# Side-chain swaps in a minibinder against a hemerythrin-like protein

The target is a hemerythrin-like domain-containing protein from Rhodospirillales.

Target sequence: MNFVEWTADMSVGSNALDDHHKMIIDCLNALHPMLESDAPEAKVLAVMAKLEDFVLVHFSEEERDMKQAGYPDWREHKKLHDEMYDVVFSLKSDIERGEKVDAQRLFQLIQNWLVTHILGEDRKYVPFLTSHTAKPVGQWKRSNGRDC

Starting minibinder sequence: QPISYSSSGLNDEDMRIFREFLREIQRRVPRARIIAKGVKAGGNLVIYFKVDDEIVLFIRENGKWIALNEPDDEPLSIESMAEMVVRAVERNQ

Predicted complex (target, then binder):
Amino acid sequence: MNFVEWTADMSVGSNALDDHHKMIIDCLNALHPMLESDAPEAKVLAVMAKLEDFVLVHFSEEERDMKQAGYPDWREHKKLHDEMYDVVFSLKSDIERGEKVDAQRLFQLIQNWLVTHILGEDRKYVPFLTSHTAKPVGQWKRSNGRDC
Amino acid sequence: QPISYSSSGLNDEDMRIFREFLREIQRRVPRARIIAKGVKAGGNLVIYFKVDDEIVLFIRENGKWIALNEPDDEPLSIESMAEMVVRAVERNQ
């Protein structure tokens, strides 16, 4: 099986953002076998809805954190998120229309993109989130304890 | 032509805010093709608009709005944020 496994080198030093990455990985790992089987459409769409919500919230919160931390390339990073969210939306559309082969292709694209993005592009903002000039990390500022 | 929208995790106040937002946009660009979504997790309301390939995002945090498509943090109102969405429609449709 080609599932994504969370590893410590994927951490971006933020419990909230790391939890988002784990939730998205869990959704991808759940969706993968459903797209290759005759899973009931209602179940596939339920997992897809969770994936879409987690991706939207994660991109938004990460972009806010990058902007507030003064990461100079936060707008360029956001452009990558916007492009991938369009792919996520297209995957949802393919599932709704029963386009199974197209959905499998987009799923693989999203899965490969996520791992590469976390290990590459996300590394670039880490020093800015941990800078001594950053605002104190706390629940009132950035509460993302998603225990779905 | 009504805006296509969905929501997840919104309380009554959030939903009222989201609907007010949708009404302002609908009034200004009644023929536009816009997909909208409101999501709340971890206490922040995220509002998303897709206008063709352009995505316009807003976060409501601690009673204040943040526009993720703008380089500057300015005080934002439903009206000024709706104008940002209208400009995206004008660029793309």

Every structure and binding outcome here is a computed prediction, and none has been measured.

## 1. Positions 39 and 52

Briefly, what does swapping the binder's valine 39 to alanine and aspartate 52 to alanine do to binding?

It is predicted to impair it severely. In the starting design, Val39 on strand 2 rests against the target's helical residues Asp53, Leu56 and Val57, while the binder's loop residue Asp52 makes no lasting contact. The variant cannot be placed reliably on the target. Lost packing at 39 is the likelier cause, though the swaps are not tested separately. The starting design remains the running best.

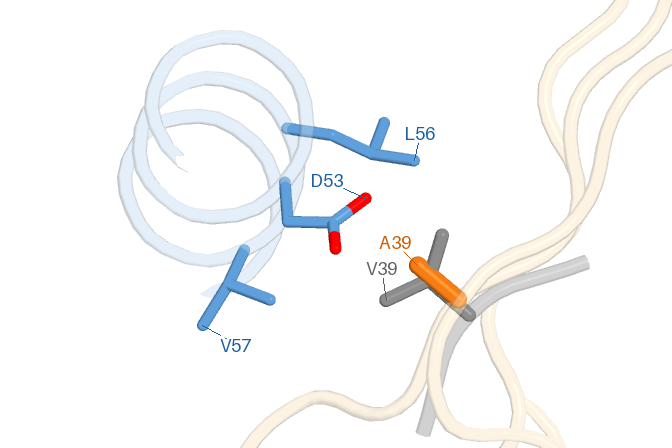
Valine 39 to alanine, with the old side chain in gray, the new one in orange, and target Asp53, Leu56 and Val57 in blue. In every panel, a dashed line is a polar contact in that particular model; the discussion ignores those that don't recur across predictions.

## 2. Positions 41 and 73

Can swapping the binder's alanine 41 to leucine and aspartate 73 to isoleucine be regarded as beneficial?

No, the pair is predicted to be highly detrimental. Ala41 on strand 2 touches target Val57, and Asp73, in a loop, forms a salt bridge with target Lys67. After the swaps, no dependable bound arrangement emerges. Isoleucine cannot form that bridge, and branched leucine may fit poorly at 41, so either could be responsible. Neither is kept.

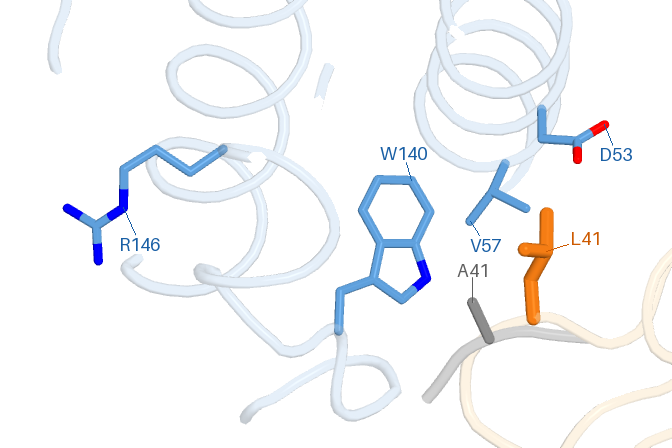
Alanine 41 to leucine, with target Asp53, Val57, Trp140 and Arg146.

## 3. Positions 35 and 41

Will swapping isoleucine 35 to leucine and alanine 41 to tryptophan let the binder engage the target more strongly?

No, far less strongly, according to the prediction. Both sit on strand 2, where Ile35 meets target Phe89 and Ala41 meets target Val57. The variant's position on the target is too uncertain to read contacts from. A large, rigid ring at 41 seems more disruptive than exchanging isoleucine for its isomer, but neither swap is isolated. Both are dropped.

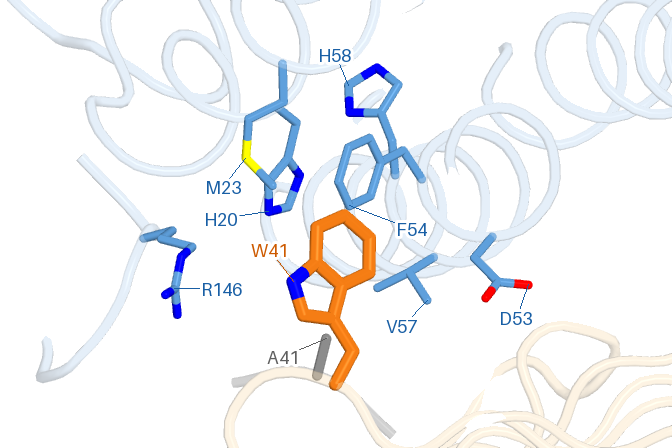
Alanine 41 to tryptophan, with target residues including His20, Phe54, Val57 and His58.

## 4. Positions 41 and 53

Is binding gained or reduced on swapping the binder's alanine 41 to arginine and aspartate 53 to histidine?

Predicted binding is gained. Where Ala41 touched target Val57, the long, flexible Arg41 lies against target Phe54 and forms a salt bridge with target Asp53. The binder's own Asp53, in a loop, sat near another negative charge, target Asp86, and His53 replaces that repulsion with a hydrogen bond. Either change could explain the gain. Both are carried forward in the new running best.

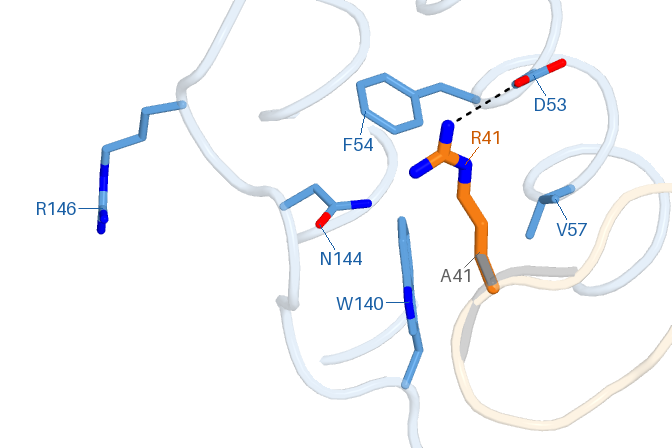
Alanine 41 to arginine, with target residues including Asp53, Phe54 and Val57.

## 5. Position 48

Does swapping the binder's tyrosine 48 to leucine raise binding?

It does, by a large predicted margin. Tyr48 on strand 3 nestles against target Leu56 and Tyr85, and Leu48 keeps the same partners, so the contacts alone do not explain the gain. Perhaps a smaller, wholly nonpolar side chain fits this hydrophobic patch more comfortably, with no hydroxyl to accommodate. Leu48 joins Arg41 and His53 in the running best.

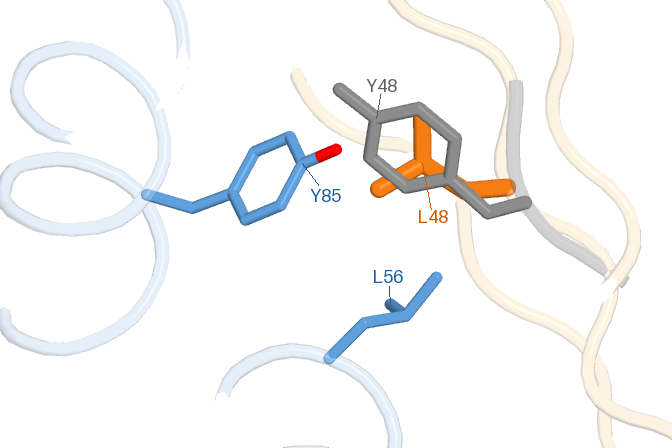
Tyrosine 48 to leucine, with target Leu56 and Tyr85.

## 6. Positions 42 and 50

True or false: with glycine 42 swapped to tyrosine and lysine 50 to phenylalanine, the binder holds the target less tightly than the running best does?

True, it is predicted to bind far less tightly. Gly42 is a loop residue with no consistent target partner, whereas Lys50 on strand 3 lies along target Asp86 and Phe89 and pairs its charge with Asp86. The variant has no convincing bound position. Phenylalanine cannot supply the salt bridge, and tyrosine may strain a loop suited to glycine, so the cause is unresolved. The running best stands.

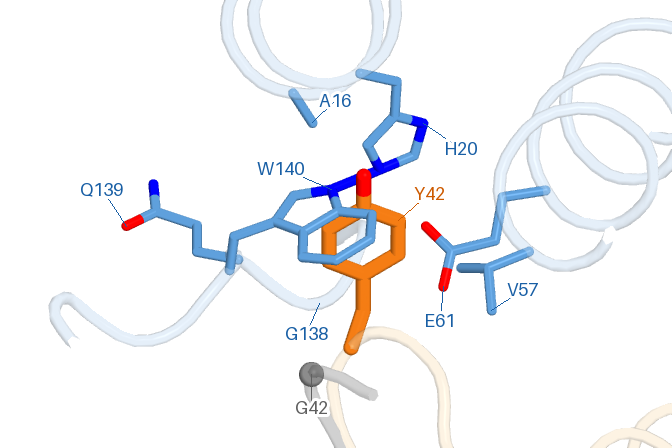
Glycine 42 to tyrosine, overlaid on the earlier design's pose, with target residues including His20, Val57, Glu61 and Trp140.

## 7. Positions 55 and 59

In brief, how does swapping the binder's isoleucine 55 to arginine and isoleucine 59 to threonine affect binding?

It greatly impairs modelled binding. On strand 4, Ile55 rests on target Asp82 and Tyr85, and Ile59 on target Ser60 and Arg64. Arg55 keeps its predecessor's partners, reaches target Phe59 and forms salt bridges with target Glu63 and Asp82. It also makes a backbone hydrogen bond with target Lys78, though their positive charges come close. Thr59 loses steady contact, and interactions shift at binder positions 37, 39, 41 and 50.

Lost packing at 59 or the cost of confining a charge at 55 may outweigh the new bridges. Neither swap is retained.

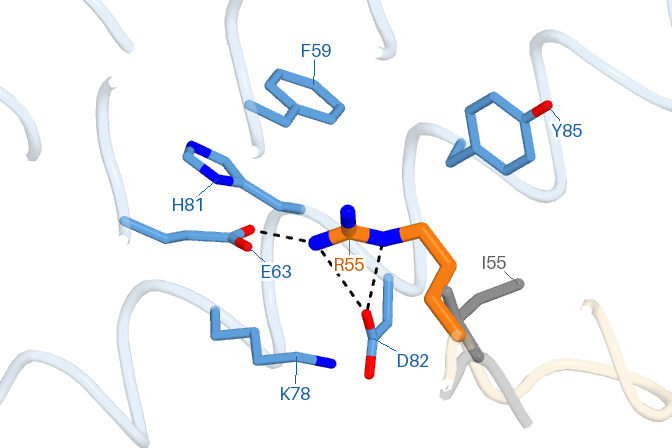
Isoleucine 55 to arginine, with target Phe59, Glu63, Lys78, His81, Asp82 and Tyr85.

## 8. Position 67

Can swapping the binder's alanine 67 to serine be considered beneficial for engaging the target?

No, it is predicted to be detrimental. Ala67 on strand 5 makes a backbone hydrogen bond to target Lys67, and Ser67 does the same. The added hydroxyl finds no target partner, and the contacts leave the decline unexplained. Alanine stays.

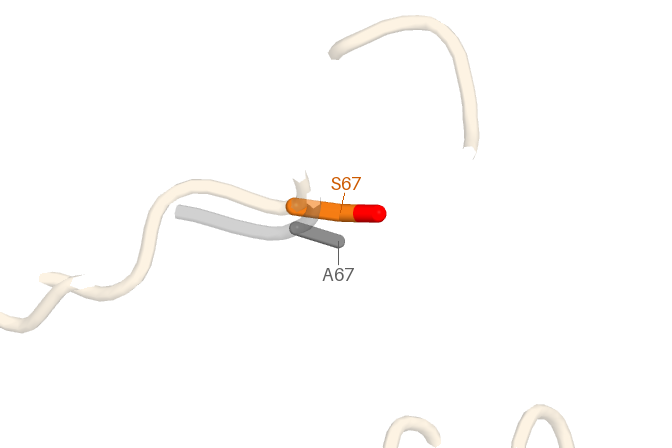
Alanine 67 to serine, with no target residue near enough to be drawn.

## 9. Position 70

Will swapping glutamate 70 to arginine let the binder hold the target more strongly?

No, it is expected to hold less strongly. This loop position makes a backbone hydrogen bond to target Lys67 with either residue, so no lost contact accounts for the result. One possibility is that a positive side chain is less welcome than a negative one in the neighborhood of target Lys67 and Arg75. The running best keeps Glu70.

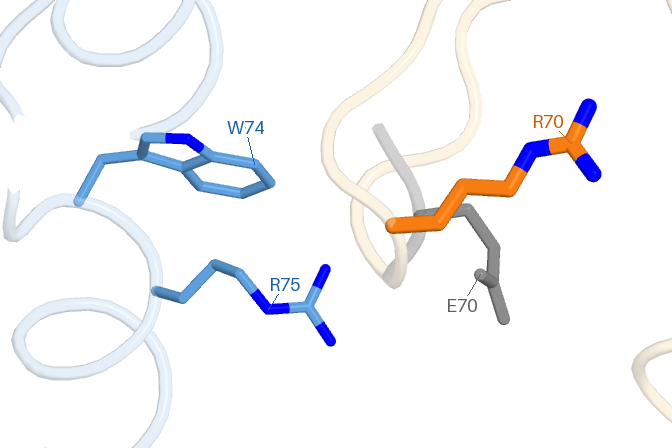
Glutamate 70 to arginine, with target Trp74 and Arg75.

## 10. Positions 37 and 41

Is binding gained or reduced with the binder swaps lysine 37 to glutamate and arginine 41 to glutamate?

It is reduced in the prediction. Lys37 on strand 2 lies against target Glu52 and Leu56 and forms salt bridges with target Glu52 and Asp53. Glu37 gains a hydrogen bond to target Tyr85 but gives up the bridges and brings a like charge close to Glu52. Glu41 still touches target Val57 but loses Phe54. Charge reversal at 37 is a plausible cause, although 41 may contribute. Both swaps are set aside.

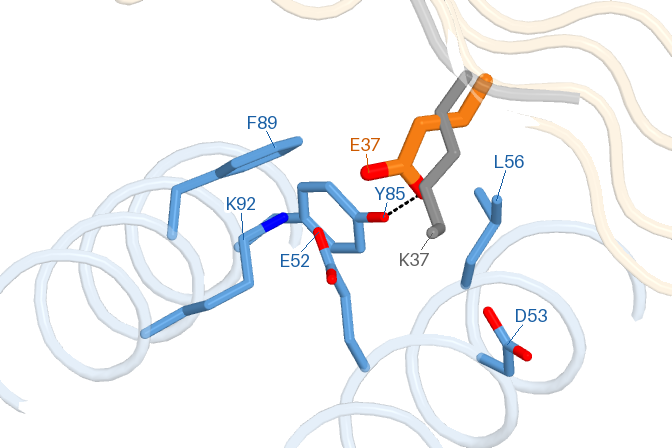
Lysine 37 to glutamate, with target residues including Glu52, Asp53, Leu56 and Tyr85.

## 11. Positions 48 and 69

Does swapping the binder's leucine 48 to phenylalanine and asparagine 69 to tyrosine raise binding?

It doesn't; predicted binding falls sharply. Phe48 keeps contact with target Leu56 but loses Tyr85, and the binder's Val39 and Val46 lose their hold on Leu56. Loop residue Asn69 only grazed target Arg75 and Lys78, while Tyr69 makes a backbone hydrogen bond to Arg75. Given the earlier comparison with tyrosine, an aromatic ring at 48 may disturb the surrounding packing, though the swap at 69 cannot be excluded. The running best is unchanged.

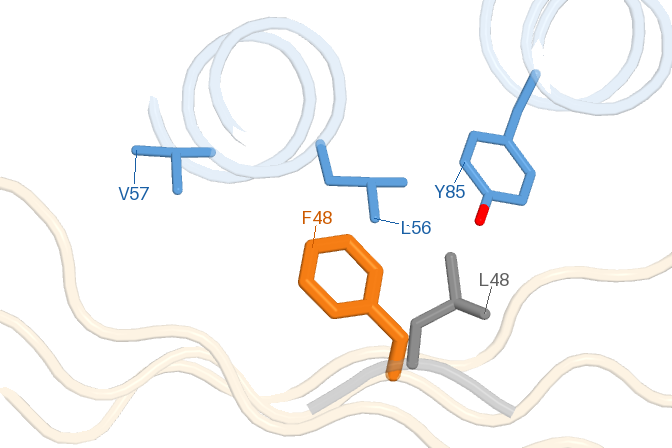
Leucine 48 to phenylalanine, with target Leu56, Val57 and Tyr85.

## 12. Position 50

True or false: the binder variant with lysine 50 swapped to leucine binds less tightly than the running best?

True, its computed binding is much weaker. Leu50 still leans on target Phe89, but the packing and salt bridge between Lys50 and target Asp86 are gone. Because this swap comes alone, it suggests that hydrophobic contact is not enough here. Lysine, which offers a hydrocarbon stem for the ring and a charged tip for the acid, stays.

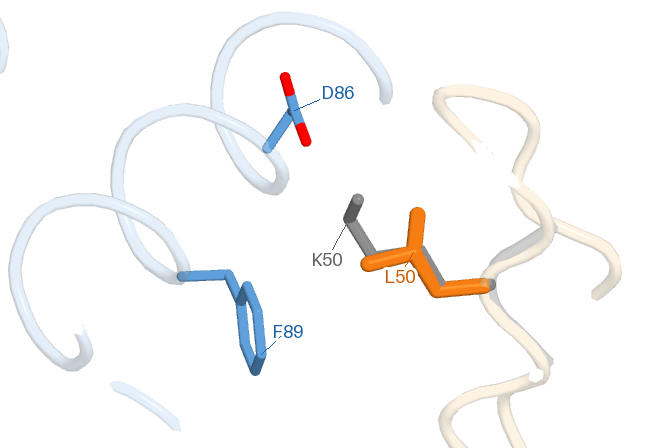
Lysine 50 to leucine, with target Asp86 and Phe89.

## 13. Position 37

Briefly, what does swapping the binder's lysine 37 to serine mean for binding?

It is predicted to impair it greatly. Lys37 reaches target Glu52, Asp53 and Leu56, whereas short, uncharged Ser37 maintains no contact, and the binder settles into a different pose. The lysine's reach and charge therefore appear to help position the binder against this acidic patch. Lys37 is kept.

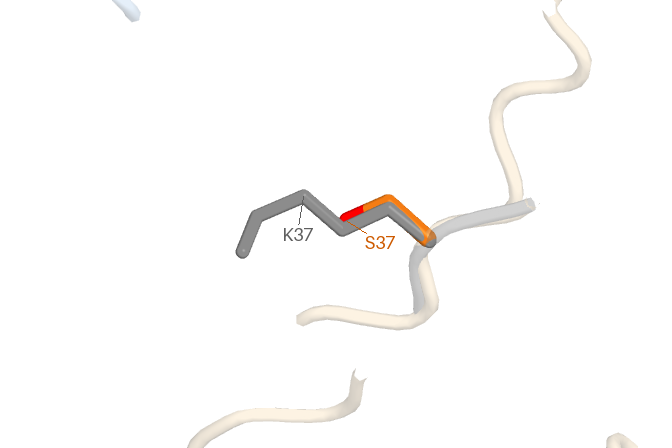
Lysine 37 to serine, with the old binder overlaid on the new pose and no target residue near enough to be drawn.

## 14. Positions 50 and 71

Can the binder swaps lysine 50 to histidine and proline 71 to glutamate be counted as beneficial?

No, together they are strongly detrimental to predicted binding. His50 still touches target Phe89, but offers target Asp86 a hydrogen bond in place of a salt bridge. Pro71 brushes target Lys67 and Arg75, and Glu71 brushes only Arg75. Histidine is mostly neutral, so the result fits a need for positive charge at 50, though removing proline may also loosen its loop. Neither swap goes forward.

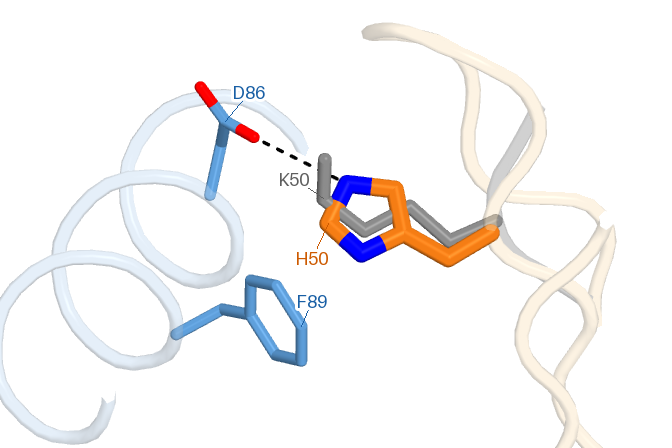
Lysine 50 to histidine, with target Asp86 and Phe89.

## 15. Position 66

Will swapping isoleucine 66 to valine make the binder engage the target more strongly?

No, it is predicted to engage about as strongly. Ile66 on strand 5 rests against target Arg64, while valine, one carbon smaller, makes no persistent contact. That interaction seems to matter little, perhaps because the binder's Ile59 and Leu68 also meet Arg64. The running best retains isoleucine.

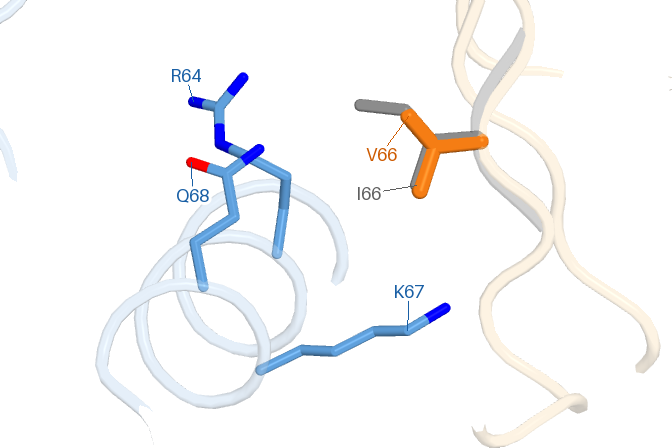
Isoleucine 66 to valine, with target Arg64, Lys67 and Gln68.

## 16. Positions 68 and 72

Is binding gained or reduced by swapping the binder's leucine 68 to glutamine and aspartate 72 to valine?

Modelled binding is heavily reduced. Both are loop residues: Leu68 tucks against target Ser60, Glu63 and Arg64, while Asp72 scarcely reaches target Lys67. The variant yields no trustworthy bound structure. Leucine can cover the hydrocarbon parts of polar side chains, a job that probably suits glutamine less well, but the swap at 72 may share the blame. Both are discarded.

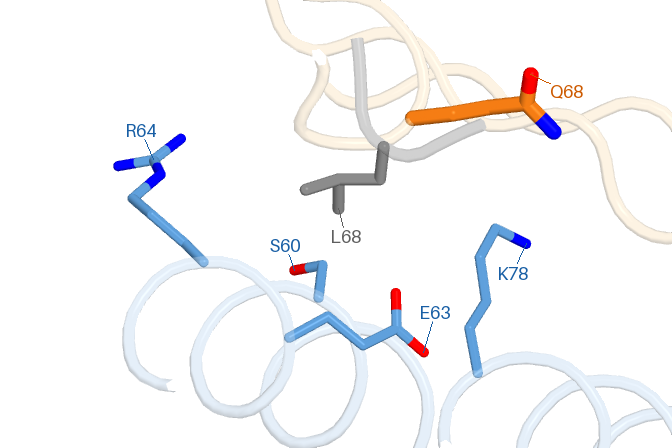
Leucine 68 to glutamine, with target Ser60, Glu63, Arg64 and Lys78.

## 17. Position 41

Does swapping the binder's arginine 41 to glycine raise binding?

It does, in the prediction. In the running best, Arg41 lies against target Phe54 and Val57, no longer showing its earlier salt bridge. Gly41 only skims target Val57 and Glu61, so added contact cannot explain the gain. Removing the side chain may ease crowding or let the backbone relax. The result also suggests, without proving it, that His53 contributed to the gain in variant 4. Gly41 is carried forward.

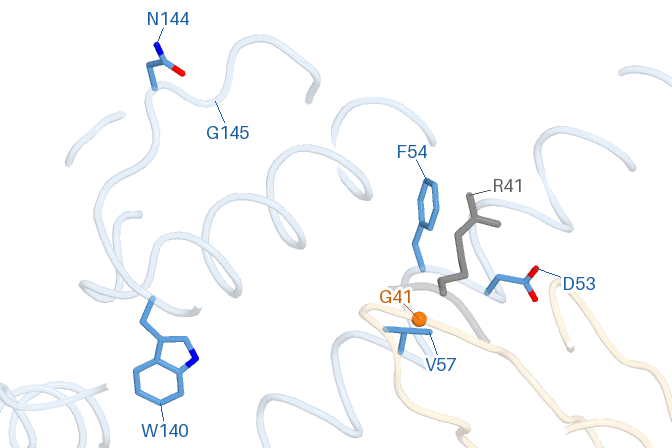
Arginine 41 to glycine, with target residues including Asp53, Phe54, Val57 and Trp140.

## The overall best design

Variant 17 ranks highest, with predicted binding far better than that of the starting design. Its net swaps are alanine 41 to glycine, tyrosine 48 to leucine and aspartate 53 to histidine.

Final sequence: QPISYSSSGLNDEDMRIFREFLREIQRRVPRARIIAKGVKGGGNLVILFKVDHEIVLFIRENGKWIALNEPDDEPLSIESMAEMVVRAVERNQ

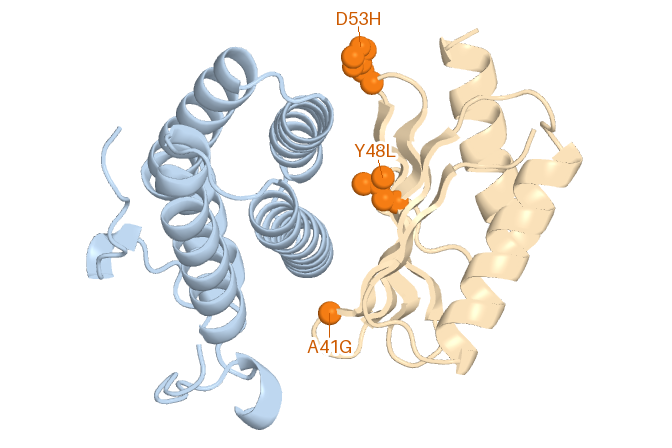
The whole final complex, with the target in pale blue, the binder in pale orange and the side chains that differ from the start as orange spheres.

## What this target wants from a binder

The predictions favor strands that lay medium-sized aliphatic side chains against the target's helices. The clearest case is binder Leu48 on target Leu56 and Tyr85. The binder's Val39, Ile55, Ile59 and Leu68 also look worth preserving, although that evidence comes from paired swaps. Binder position 66 tolerates valine as well as isoleucine.

Around this packing, the predictions favor long, positive side chains facing the target's acids: binder Lys37 for target Glu52 and Asp53, and binder Lys50 for target Asp86. At binder position 53, a hydrogen-bonding histidine appears preferable to an acid, though that swap is never isolated. At 41, glycine outranks arginine despite making less contact.

The binder changes that the predictions disfavor are aromatic rings at 48, loss of either key lysine, serine at 67 and arginine at 70. Leucine and tryptophan at 41 are also suspect, on paired evidence only. Extra contacts do not guarantee better predicted binding here, and comfortable fit and matching charge seem to count for more.